# Tuning an antibody Fv against a nuclear transport factor 2 family protein

The target is a nuclear transport factor 2 family protein from an Acidimicrobiia bacterium. The antibody's site covers exposed strands, their neighboring loops and the end of a helix.

Target sequence: MTTAERPITESRIREFFDACNAGDVDAIASFFTHDAVYYGSLGPDDDGTAYRGVDEVRAGMAAFLGNYRDAHYSDVSVHVLGDRGFATWTFSGVPPSGEPFRYRGVDILEFAGNLIKKKDAFRKERTEPTGR

Starting antibody: VH: EVQLQQSGPVLVKPGASVKISCKASGYTFTEYFMHWVRQSNGKSLEWIGRIDTYDGWASYKHNFKDKASLTVDKSSSTAYMELHSLTSEDSAVYYCARSSLDYWGQGTTLTVSS VL: QAVVTQESALTTSPGETVTLTCRSSTGAVTTANGANWVQEKPDHLFTGLIAGTSYRVPGVPARFSGSLIGDKAALTITGAQTEDEAIYFCALYYSNLWVFGGGTKLTVL

The predicted pose of the binder on its target:
């Protein structure tokens, strides 16, 4: 069975979040199919900013993580149902403004084998500072 | 006001381990990472690692992965760094600093002497 | 293996404007890198001045400002004061780790 034919596992998706937490853009990209799509949780369109194909997905993930110092996904909960799944998480980071923030979010996922074909990201937007 | 109060100076022999504490007050402890930095010979700063105080996830500069272990106690708003297998080259002043390196502890002098 | 380079020493006078720089061995400094600027005064007193590229930490005097100039990060002190005599470190962020520069000793005569 080739890597693309193996079923995705929850453990495999946790490895993806470990790569995000390491800031390893090459490792992050290796979790996606060549024709993958990533819909950012922000952007001007109904689907946010869309990144199409693994090269754009790499750039989009790098741009997202590069906006923050000390970027960290915590409380990661992964659920896989065949070729679909989702991951809920808490994301924390320090933007250029220097004020740390933390928000919850979800990725709605589609898979081809053990690779991510679609990552559709949503966040809970916080309108007021935490504990302030 | 934000304060980071570190444990007092430590004198130990080579091969020992020590645990340095950093007690935080004046802010919500779990909203900020804690960083650890050392200063050797009163000059250069060396980043050791950081810990997410929310869940205890820590990451380290490569050369400190086997030297340092970071932990937190959320109930006491205290971060800890344990240093292992000490040598004289580990003699330095060690600091905690919260993210984004805005408030620093007063430092803990570690002397490793035979 | 990034190396962060700062001037070793600078001298200025009260009332003058002085700019300290912070260079990355990996290329141009961007907002993804910082810089964070930290002041060390006597008795190992460390205080954060600038977070991110230009965000002044609350309570820091307005004469301190951060920016990117060319391919470097910069800390500018507009109207230096005698109490600004200190060592200034920059820290740059590289994906998942921080690297400090060697520090600039600022003398105010």
């Amino acid at each position: 069975m080739t890597t693309a034919e193996r079923p995705i596992t929850e453990s495999r998706i946790r490895e993806f979040f470990d790569a995000c937490n390491a800031g390893d853009v090459d490792a992050i990209a290796s979790f996606f199919t060549h024709d993958a799509v990533y819909y950012g949780s922000l952007g001007p369109d109904d689907d946010g900013t869309a990144y199409r194909g693994v090269d754009e997905v790499r750039a989009g993930m790098a741009a997202f993580l590069g906006n923050y110092r000390d970027a960290h996904y915590s409380d990661v909960s992964v659920h896989v149902l065949g070729d679909r799944g989702f991951a809920t998480w808490t994301f924390s980071g320090v933007p250029p403004s220097g004020e740390p923030f933390r928000y919850r979010g979800v990725d709605i996922l589609e898979f081809a084998g053990n690779l991510i074909k679609k990552k559709d990201a949503f966040r809970k937007e916080r309108t007021e500072p935490t504990g302030r | 006001e934000v304060q980071l109060q570190q444990s007092g100076p430590v004198l130990v022999k080579p091969g020992a381990s020590v645990k340095i504490s950093c007690k935080a007050s004046g802010y919500t402890f779990t909203e900020y990472f804690m960083h650890w930095v050392r200063q050797s010979n009163g000059k250069s700063l060396e980043w050791i690692g950081r810990i997410d105080t929310y869940d205890g996830w820590a990451s380290y500069k490569h050369n400190f992965k086997d030297k340092a272990s970071l932990t937190v106690d959320k109930s006491s708003s205290t971060a800890y760094m344990e240093l292992h297998s000490l040598t004289s080259e580990d003699s330095a002043v060690y600091y905690c600093a919260r993210s984004s390196l805005d408030y620093w502890g007063q430092g803990t002098t570690l002397t490793v002497s035979s | 293996q990034a190396v962060v380079t700062q001037e070793s020493a600078l001298t200025t006078s009260p009332g003058e404007t002085v700019t300290l720089t912070c260079r990355s061995s990996t290329g141009a400094v961007t907002t993804a890198n910082g810089a964070n600027w930290v002041q060390e005064k006597p008795d190992h007193l460390f205080t954060g001045l600038i977070a991110g590229t230009s965000y002044r930490v609350p309570g820091v005097p307005a004469r301190f400002s951060g920016s990117l100039i060319g391919d470097k990060a910069a800390l500018t002190i507009t109207g230096a004061q005698t109490e600004d005599e200190a060592i200034y470190f920059c820290a740059l962020y590289y994906s998942n780790l921080w690297v400090f520069g060697g520090g600039t000793k600022l003398t105010v005569l």

All structures and outcomes here are model predictions, not experimental results. Numbering is sequential along each chain, rather than following an antibody scheme. Each design is made from, and compared with, the best design so far.

## The loops around target Arg69, Asp70 and His72

Design 1 combines heavy-chain Glu31Ser with light-chain Thr31Trp and Ser95His, and predicted affinity decreases. Originally, light-chain Thr31 makes a backbone hydrogen bond to target Arg69, while heavy-chain Glu31 and light-chain Ser95 only graze the target. Tryptophan may be too bulky beside Arg69, but the variant has no reliable binding pose in which to check that.

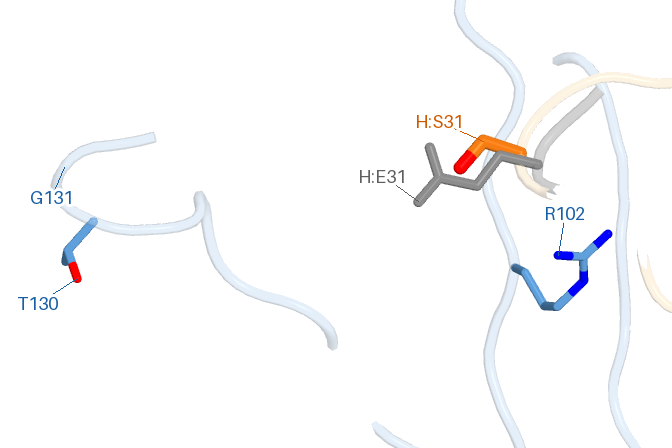
Heavy-chain Glu31Ser, with the old side chain gray, the new one orange, and target Arg102, Thr130 and Gly131 blue. Only one of the repeated predictions is pictured each time, with dashes for its possible hydrogen bonds; some don't hold up in repeat predictions, and the text doesn't count them.

Design 2, heavy-chain His35Ser and Asp52Leu, is predicted to destabilize the complex severely. His35 hydrogen-bonds to target Asp70, while Asp52 hydrogen-bonds to target His72 and forms a salt bridge with target Arg102. The new contacts are uncertain, but serine probably lacks histidine's reach, and a leucine side chain offers neither charge nor hydrogen bonding.

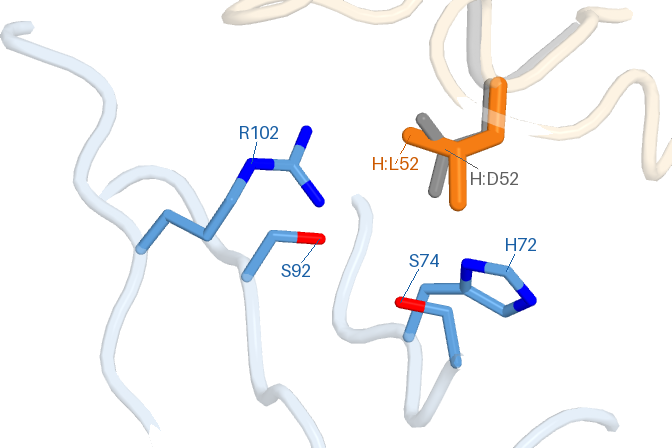
Heavy-chain Asp52Leu, overlaid on the earlier pose, with target His72, Ser74, Ser92 and Arg102.

With heavy-chain Glu31Tyr and Trp57Tyr plus light-chain Tyr93Trp, predicted affinity decreases in design 3. Trp57 lies against target Asn21 and His72. Tyr93 rests on target Arg69 and hydrogen-bonds to the Asp70 backbone. No dependable pose emerges, so it is only an inference that ring size and shape matter here.

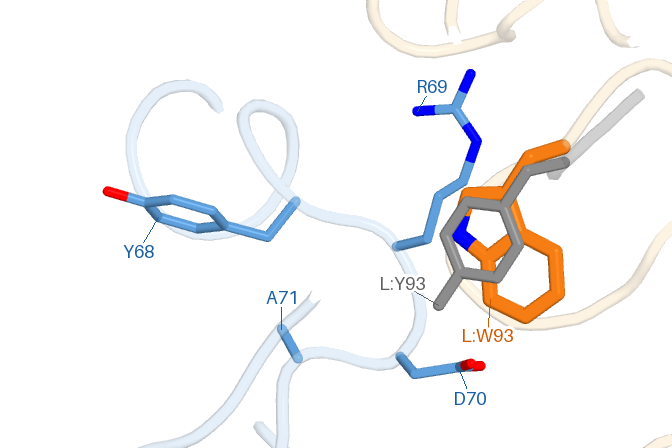
Light-chain Tyr93Trp beside target Tyr68, Arg69, Asp70 and Ala71.

## The target's proline-rich loop and the adjoining center

Design 4 pairs heavy-chain Tyr32Gly with light-chain Tyr55Arg. Predicted affinity decreases sharply. Both tyrosines cover the same target loop, Tyr32 at Pro100 and Tyr55 at Ser97 and Gly98. Flat rings suit proline and exposed backbone, so losing them is a plausible cause, though the variant cannot be placed with confidence.

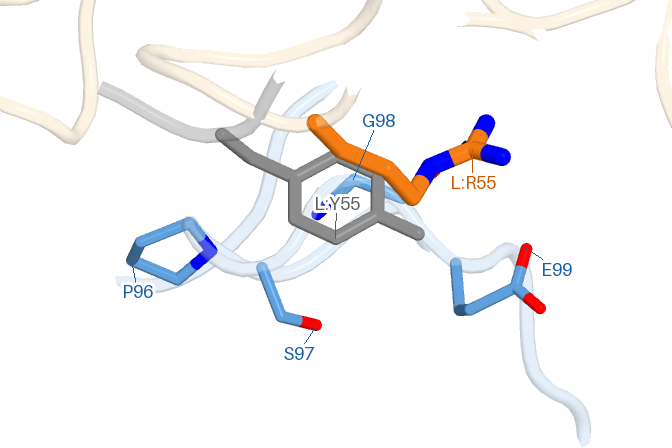
Light-chain Tyr55Arg beside target Pro96, Ser97, Gly98 and Glu99.

In design 5, light-chain Gly34Ala, Tyr55Lys and Tyr93Arg are predicted to destabilize the complex greatly. Gly34 sits at the edge of target Arg69, and the tyrosines supply the packing just described. The new arrangement is unresolved, but arginine at position 93 could put a positive charge where a ring used to cushion Arg69.

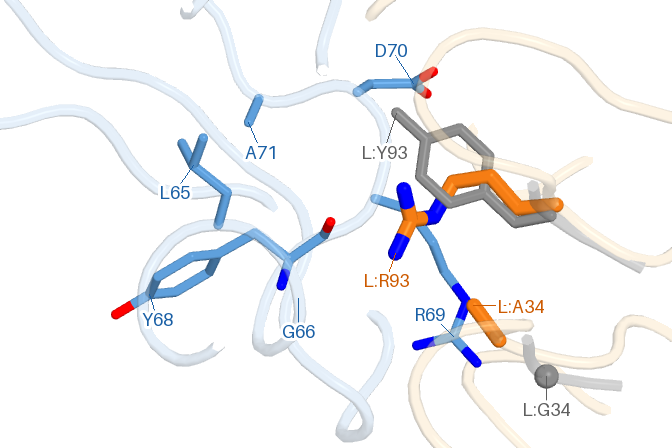
Light-chain Tyr93Arg and Gly34Ala, overlaid on the earlier pose, near target Gly66, Tyr68, Arg69 and Asp70.

Design 6 makes heavy-chain Asp52Ser, Asp55His and Ser99Tyr, and predicted affinity decreases steeply. Beforehand, Asp52 engages target His72 and Arg102, Asp55 brushes target His72 and Ser74, and Ser99 lies close to target Asp70, Val94 and Pro100. Tyrosine might overfill that last space, but without a trustworthy pose the changes cannot be untangled. The starting antibody remains the best design so far.

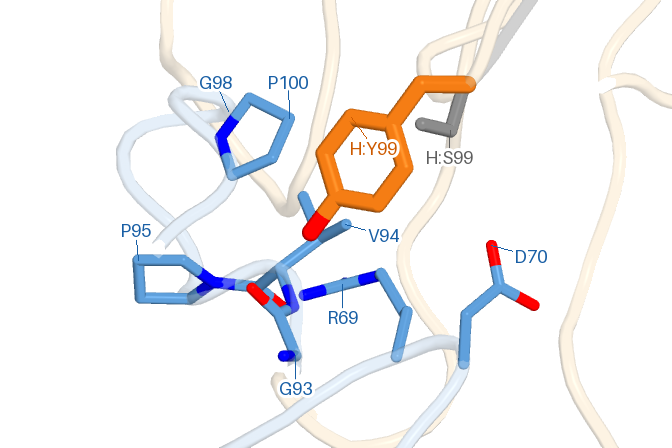
Heavy-chain Ser99Tyr, overlaid on the earlier pose, among target Arg69, Asp70, Val94 and Pro100.

## The heavy chain facing target Arg102 and Asp70

Design 7 carries heavy-chain Thr30Glu, Glu31Asp and Met34Ile. Predicted affinity increases greatly, and all three are carried forward. Position 30 keeps its backbone hydrogen bond to target Arg102. Asp31 skims target Pro100, as glutamate did, and now Arg102 too. Neither residue at position 34 has a lasting target contact. Acidic groups near Arg102 or better internal support for the loop could help, but the contacts hardly explain so large a gain.

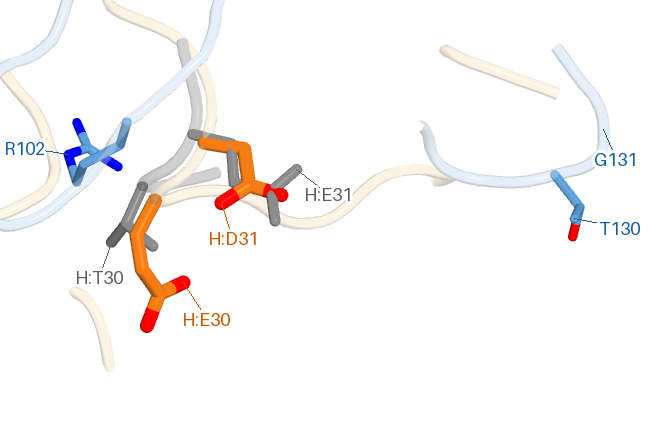
Heavy-chain Glu31Asp and Thr30Glu near target Arg102, Thr130 and Gly131.

Design 8, the heavy-chain reversion Glu30Thr together with Asp52Ser, is predicted to stabilize the complex and becomes the best design so far. Position 30 loses its bond to target Arg102, and position 52 its hold on target His72. The antibody shifts, also giving up contacts with target Gly66 and Gly98. These losses do not account for the improvement. Still, Asp52Ser also appeared in design 6, so one unfavorable combination need not rule a change out.

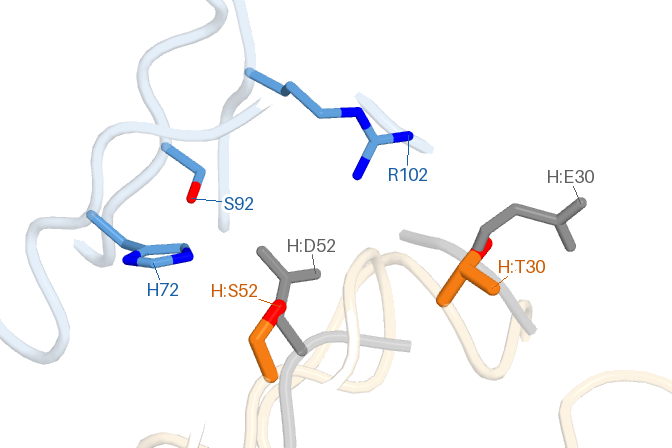
Heavy-chain Asp52Ser and Glu30Thr with target His72, Ser92 and Arg102.

Heavy-chain His35Tyr is the only change in design 9, and predicted affinity decreases sharply. His35 has no persistent target contact at this stage, and the tyrosine variant finds no convincing pose. A lost hydrogen bond is therefore a weak explanation. More likely, the larger ring does not fit near target Asp70.

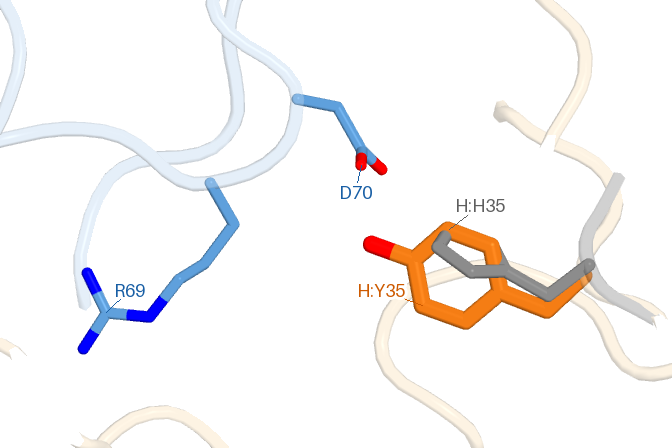
Heavy-chain His35Tyr, overlaid on the earlier pose, with target Arg69 and Asp70.

## Light-chain CDR2 and the heavy-chain center

In design 10, light-chain Val57Ala is predicted to stabilize the complex, and it is kept. Neither side chain touches the target consistently, but the pose shifts, suggesting an indirect effect. In the resulting model, heavy-chain His35 hydrogen-bonds to target Asp70 again, and heavy-chain Asp31 forms a salt bridge with target Arg102.

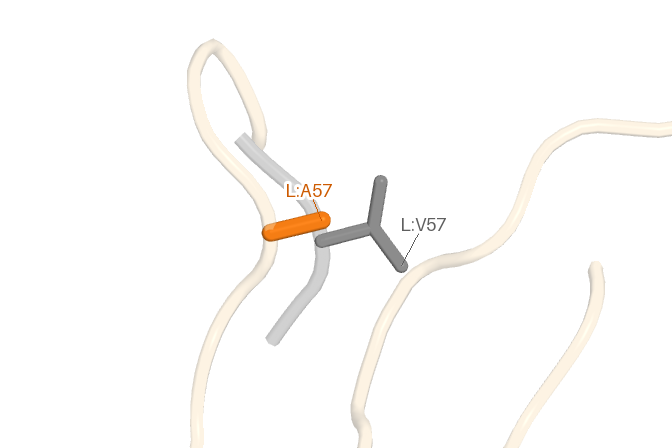
Light-chain Val57Ala, with no target residue close enough to draw.

Design 11 brings together heavy-chain Phe33Ser and His35Tyr with light-chain Tyr55Phe, giving a large decrease in predicted affinity. Phe33 had covered target Asp70 and His72, His35 had bonded to Asp70, and Tyr55 had leaned on target Pro96 and Ser97. The replacements cannot be located reliably. Since His35Tyr was damaging alone, this says little about the other two changes.

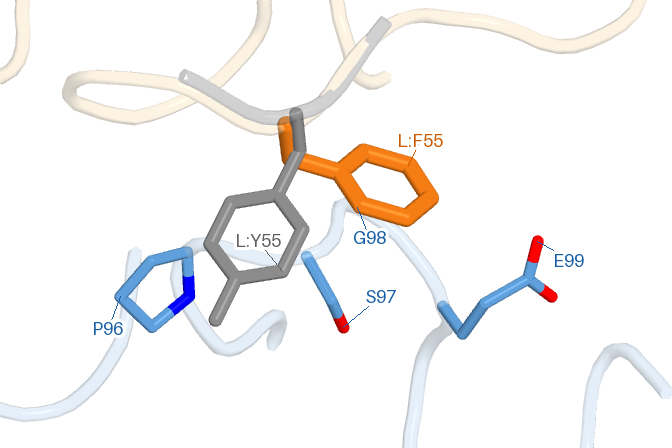
Light-chain Tyr55Phe, overlaid on the earlier pose, along target Pro96 through Glu99.

Heavy-chain His35Asn, Asp55Glu and Ser99Tyr make up design 12, which is predicted to destabilize the complex strongly. Before the changes, heavy-chain Asp55 hydrogen-bonds to target His72 and fits against His72 and Ser74, while His35 and Ser99 face target Asp70. With no settled pose, possible causes include a lost bond from His35, glutamate's extra length and crowding by tyrosine.

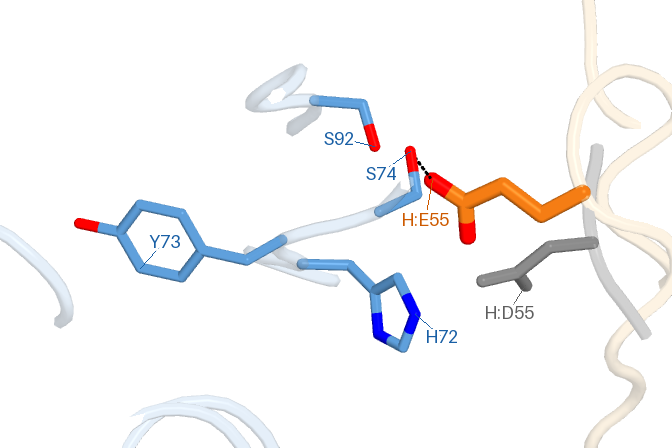
Heavy-chain Asp55Glu beside target His72, Tyr73, Ser74 and Ser92.

## The light chain at target Ala22 and Arg69

Design 13 makes light-chain Asn96Met, and predicted affinity decreases greatly. Asparagine hydrogen-bonds to the backbone of target Ala22. Methionine lacks that amide and only grazes the target's Asp55. As the antibody moves, heavy-chain packing against target Asp75 and His72 is reduced, suggesting that this small polar contact helps align the whole interface.

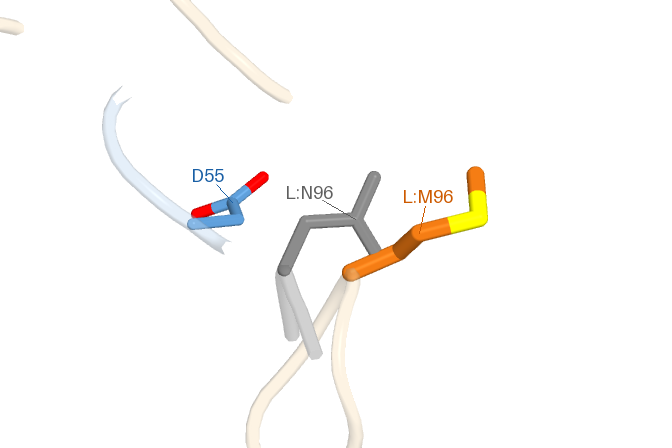
Light-chain Asn96Met near target Asp55, with the old antibody overlaid on the new pose.

Light-chain Ala32Val, design 14, is predicted to destabilize the complex severely. Alanine lightly touches target Gly66 and Arg69, whereas valine makes a backbone hydrogen bond to Arg69 in a shifted pose. That bond does not explain the result. Perhaps the branched side chain forces a poorer overall fit.

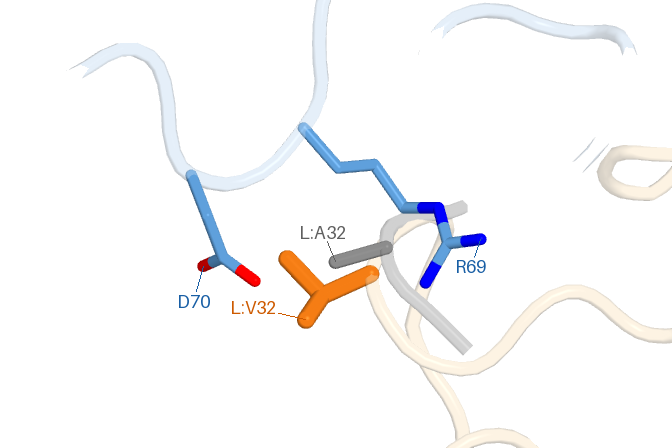
Light-chain Ala32Val at target Arg69 and Asp70, with the old antibody overlaid on the new pose.

## The CDR1 loops and the target's C-terminal tail

Design 15 combines heavy-chain Asp31Pro and Tyr32Asp with light-chain Gly34Ala. Predicted affinity decreases steeply. Pro31 trades the salt bridge for packing against target Phe101, Arg102 and Thr130. Asp32 stays on target Pro100 and pairs with Arg132, while Ala34 presses against target Arg69.

However, the pose shifts. Heavy-chain His35 loses its bond to target Asp70, heavy-chain Phe33 and Asp55 stop packing against target His72, and heavy-chain Arg98 approaches the similarly charged target Arg132. These costs seem to outweigh the new contacts.

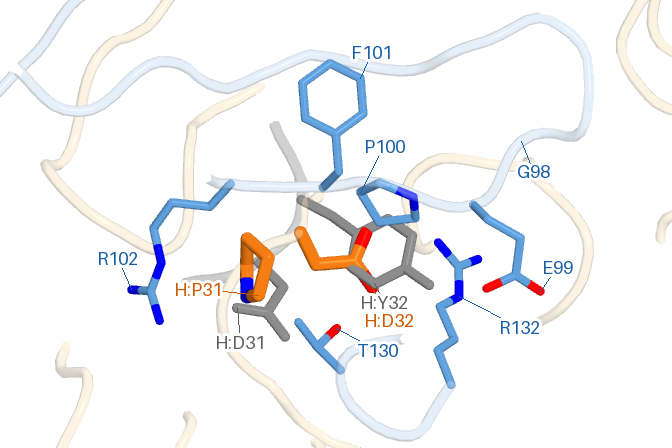
Heavy-chain Asp31Pro and Tyr32Asp with target Pro100, Phe101, Arg102, Thr130 and Arg132.

With heavy-chain Asp31Phe and light-chain Thr31Asp, predicted affinity increases in design 16, and both changes are kept. Phe31 gives up the salt bridge and spreads across target Pro100, Arg102, Thr130 and Gly131. Light-chain Asp31 retains the backbone bond to target Arg69 and may complement its charge. Heavy-chain Ser99 gains a hydrogen bond to target Asp70, while light-chain Tyr93 loses its bond to that residue's backbone. A ring plausibly suits the proline and the flat face of arginine, but neither change can be credited alone.

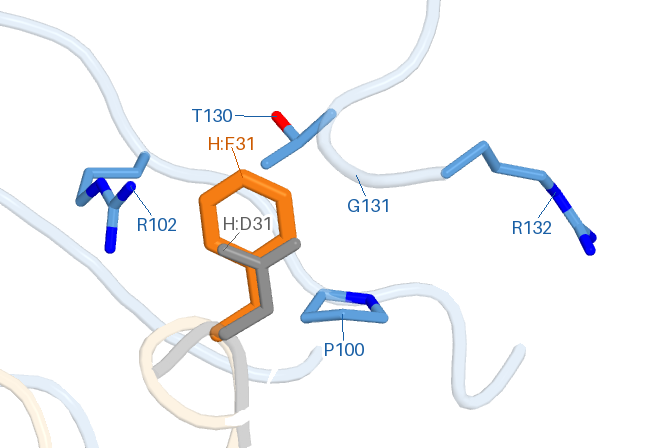
Heavy-chain Asp31Phe with target Pro100, Arg102, Thr130, Gly131 and Arg132.

## The whole interface

Design 16 is the best overall, with predicted affinity far above the start. It carries heavy-chain Glu31Phe, Met34Ile and Asp52Ser, plus light-chain Thr31Asp and Val57Ala.

Final antibody: VH: EVQLQQSGPVLVKPGASVKISCKASGYTFTFYFIHWVRQSNGKSLEWIGRISTYDGWASYKHNFKDKASLTVDKSSSTAYMELHSLTSEDSAVYYCARSSLDYWGQGTTLTVSS VL: QAVVTQESALTTSPGETVTLTCRSSTGAVTDANGANWVQEKPDHLFTGLIAGTSYRAPGVPARFSGSLIGDKAALTITGAQTEDEAIYFCALYYSNLWVFGGGTKLTVL

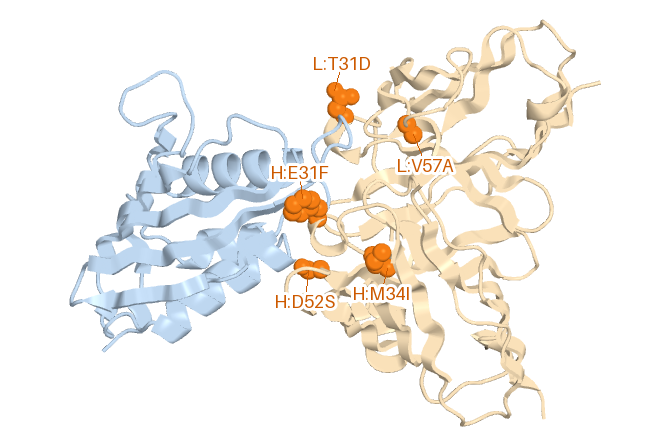
The final complex, with the target pale blue, the antibody pale orange and side chains that differ from the start as orange spheres.

The predictions favor a compact polar center around target Asp70, supplied by heavy-chain His35, Arg50 and Ser99, with aromatic rings around it. Light-chain Tyr93 and Trp98 cover target Arg69, heavy-chain Phe33 and Trp57 cover target His72, and heavy-chain Tyr54 reaches target Ser74 and Asp75. Heavy-chain Tyr32 and light-chain Tyr55 line the proline-rich loop. Several of these roles rest on modelled contacts or combined changes only.

At the edges, the models favor short hydrogen-bonding side chains at heavy-chain Asp55 and light-chain Asn96, and alanine over valine at light-chain positions 32 and 57. A ring at heavy-chain position 31 is favored together with an acid at light-chain position 31. The predictions argue against tyrosine at heavy-chain position 35 and probably 99, against swapping interface tyrosines for charged residues, and against adding peripheral contacts at the expense of those with target Asp70 and His72.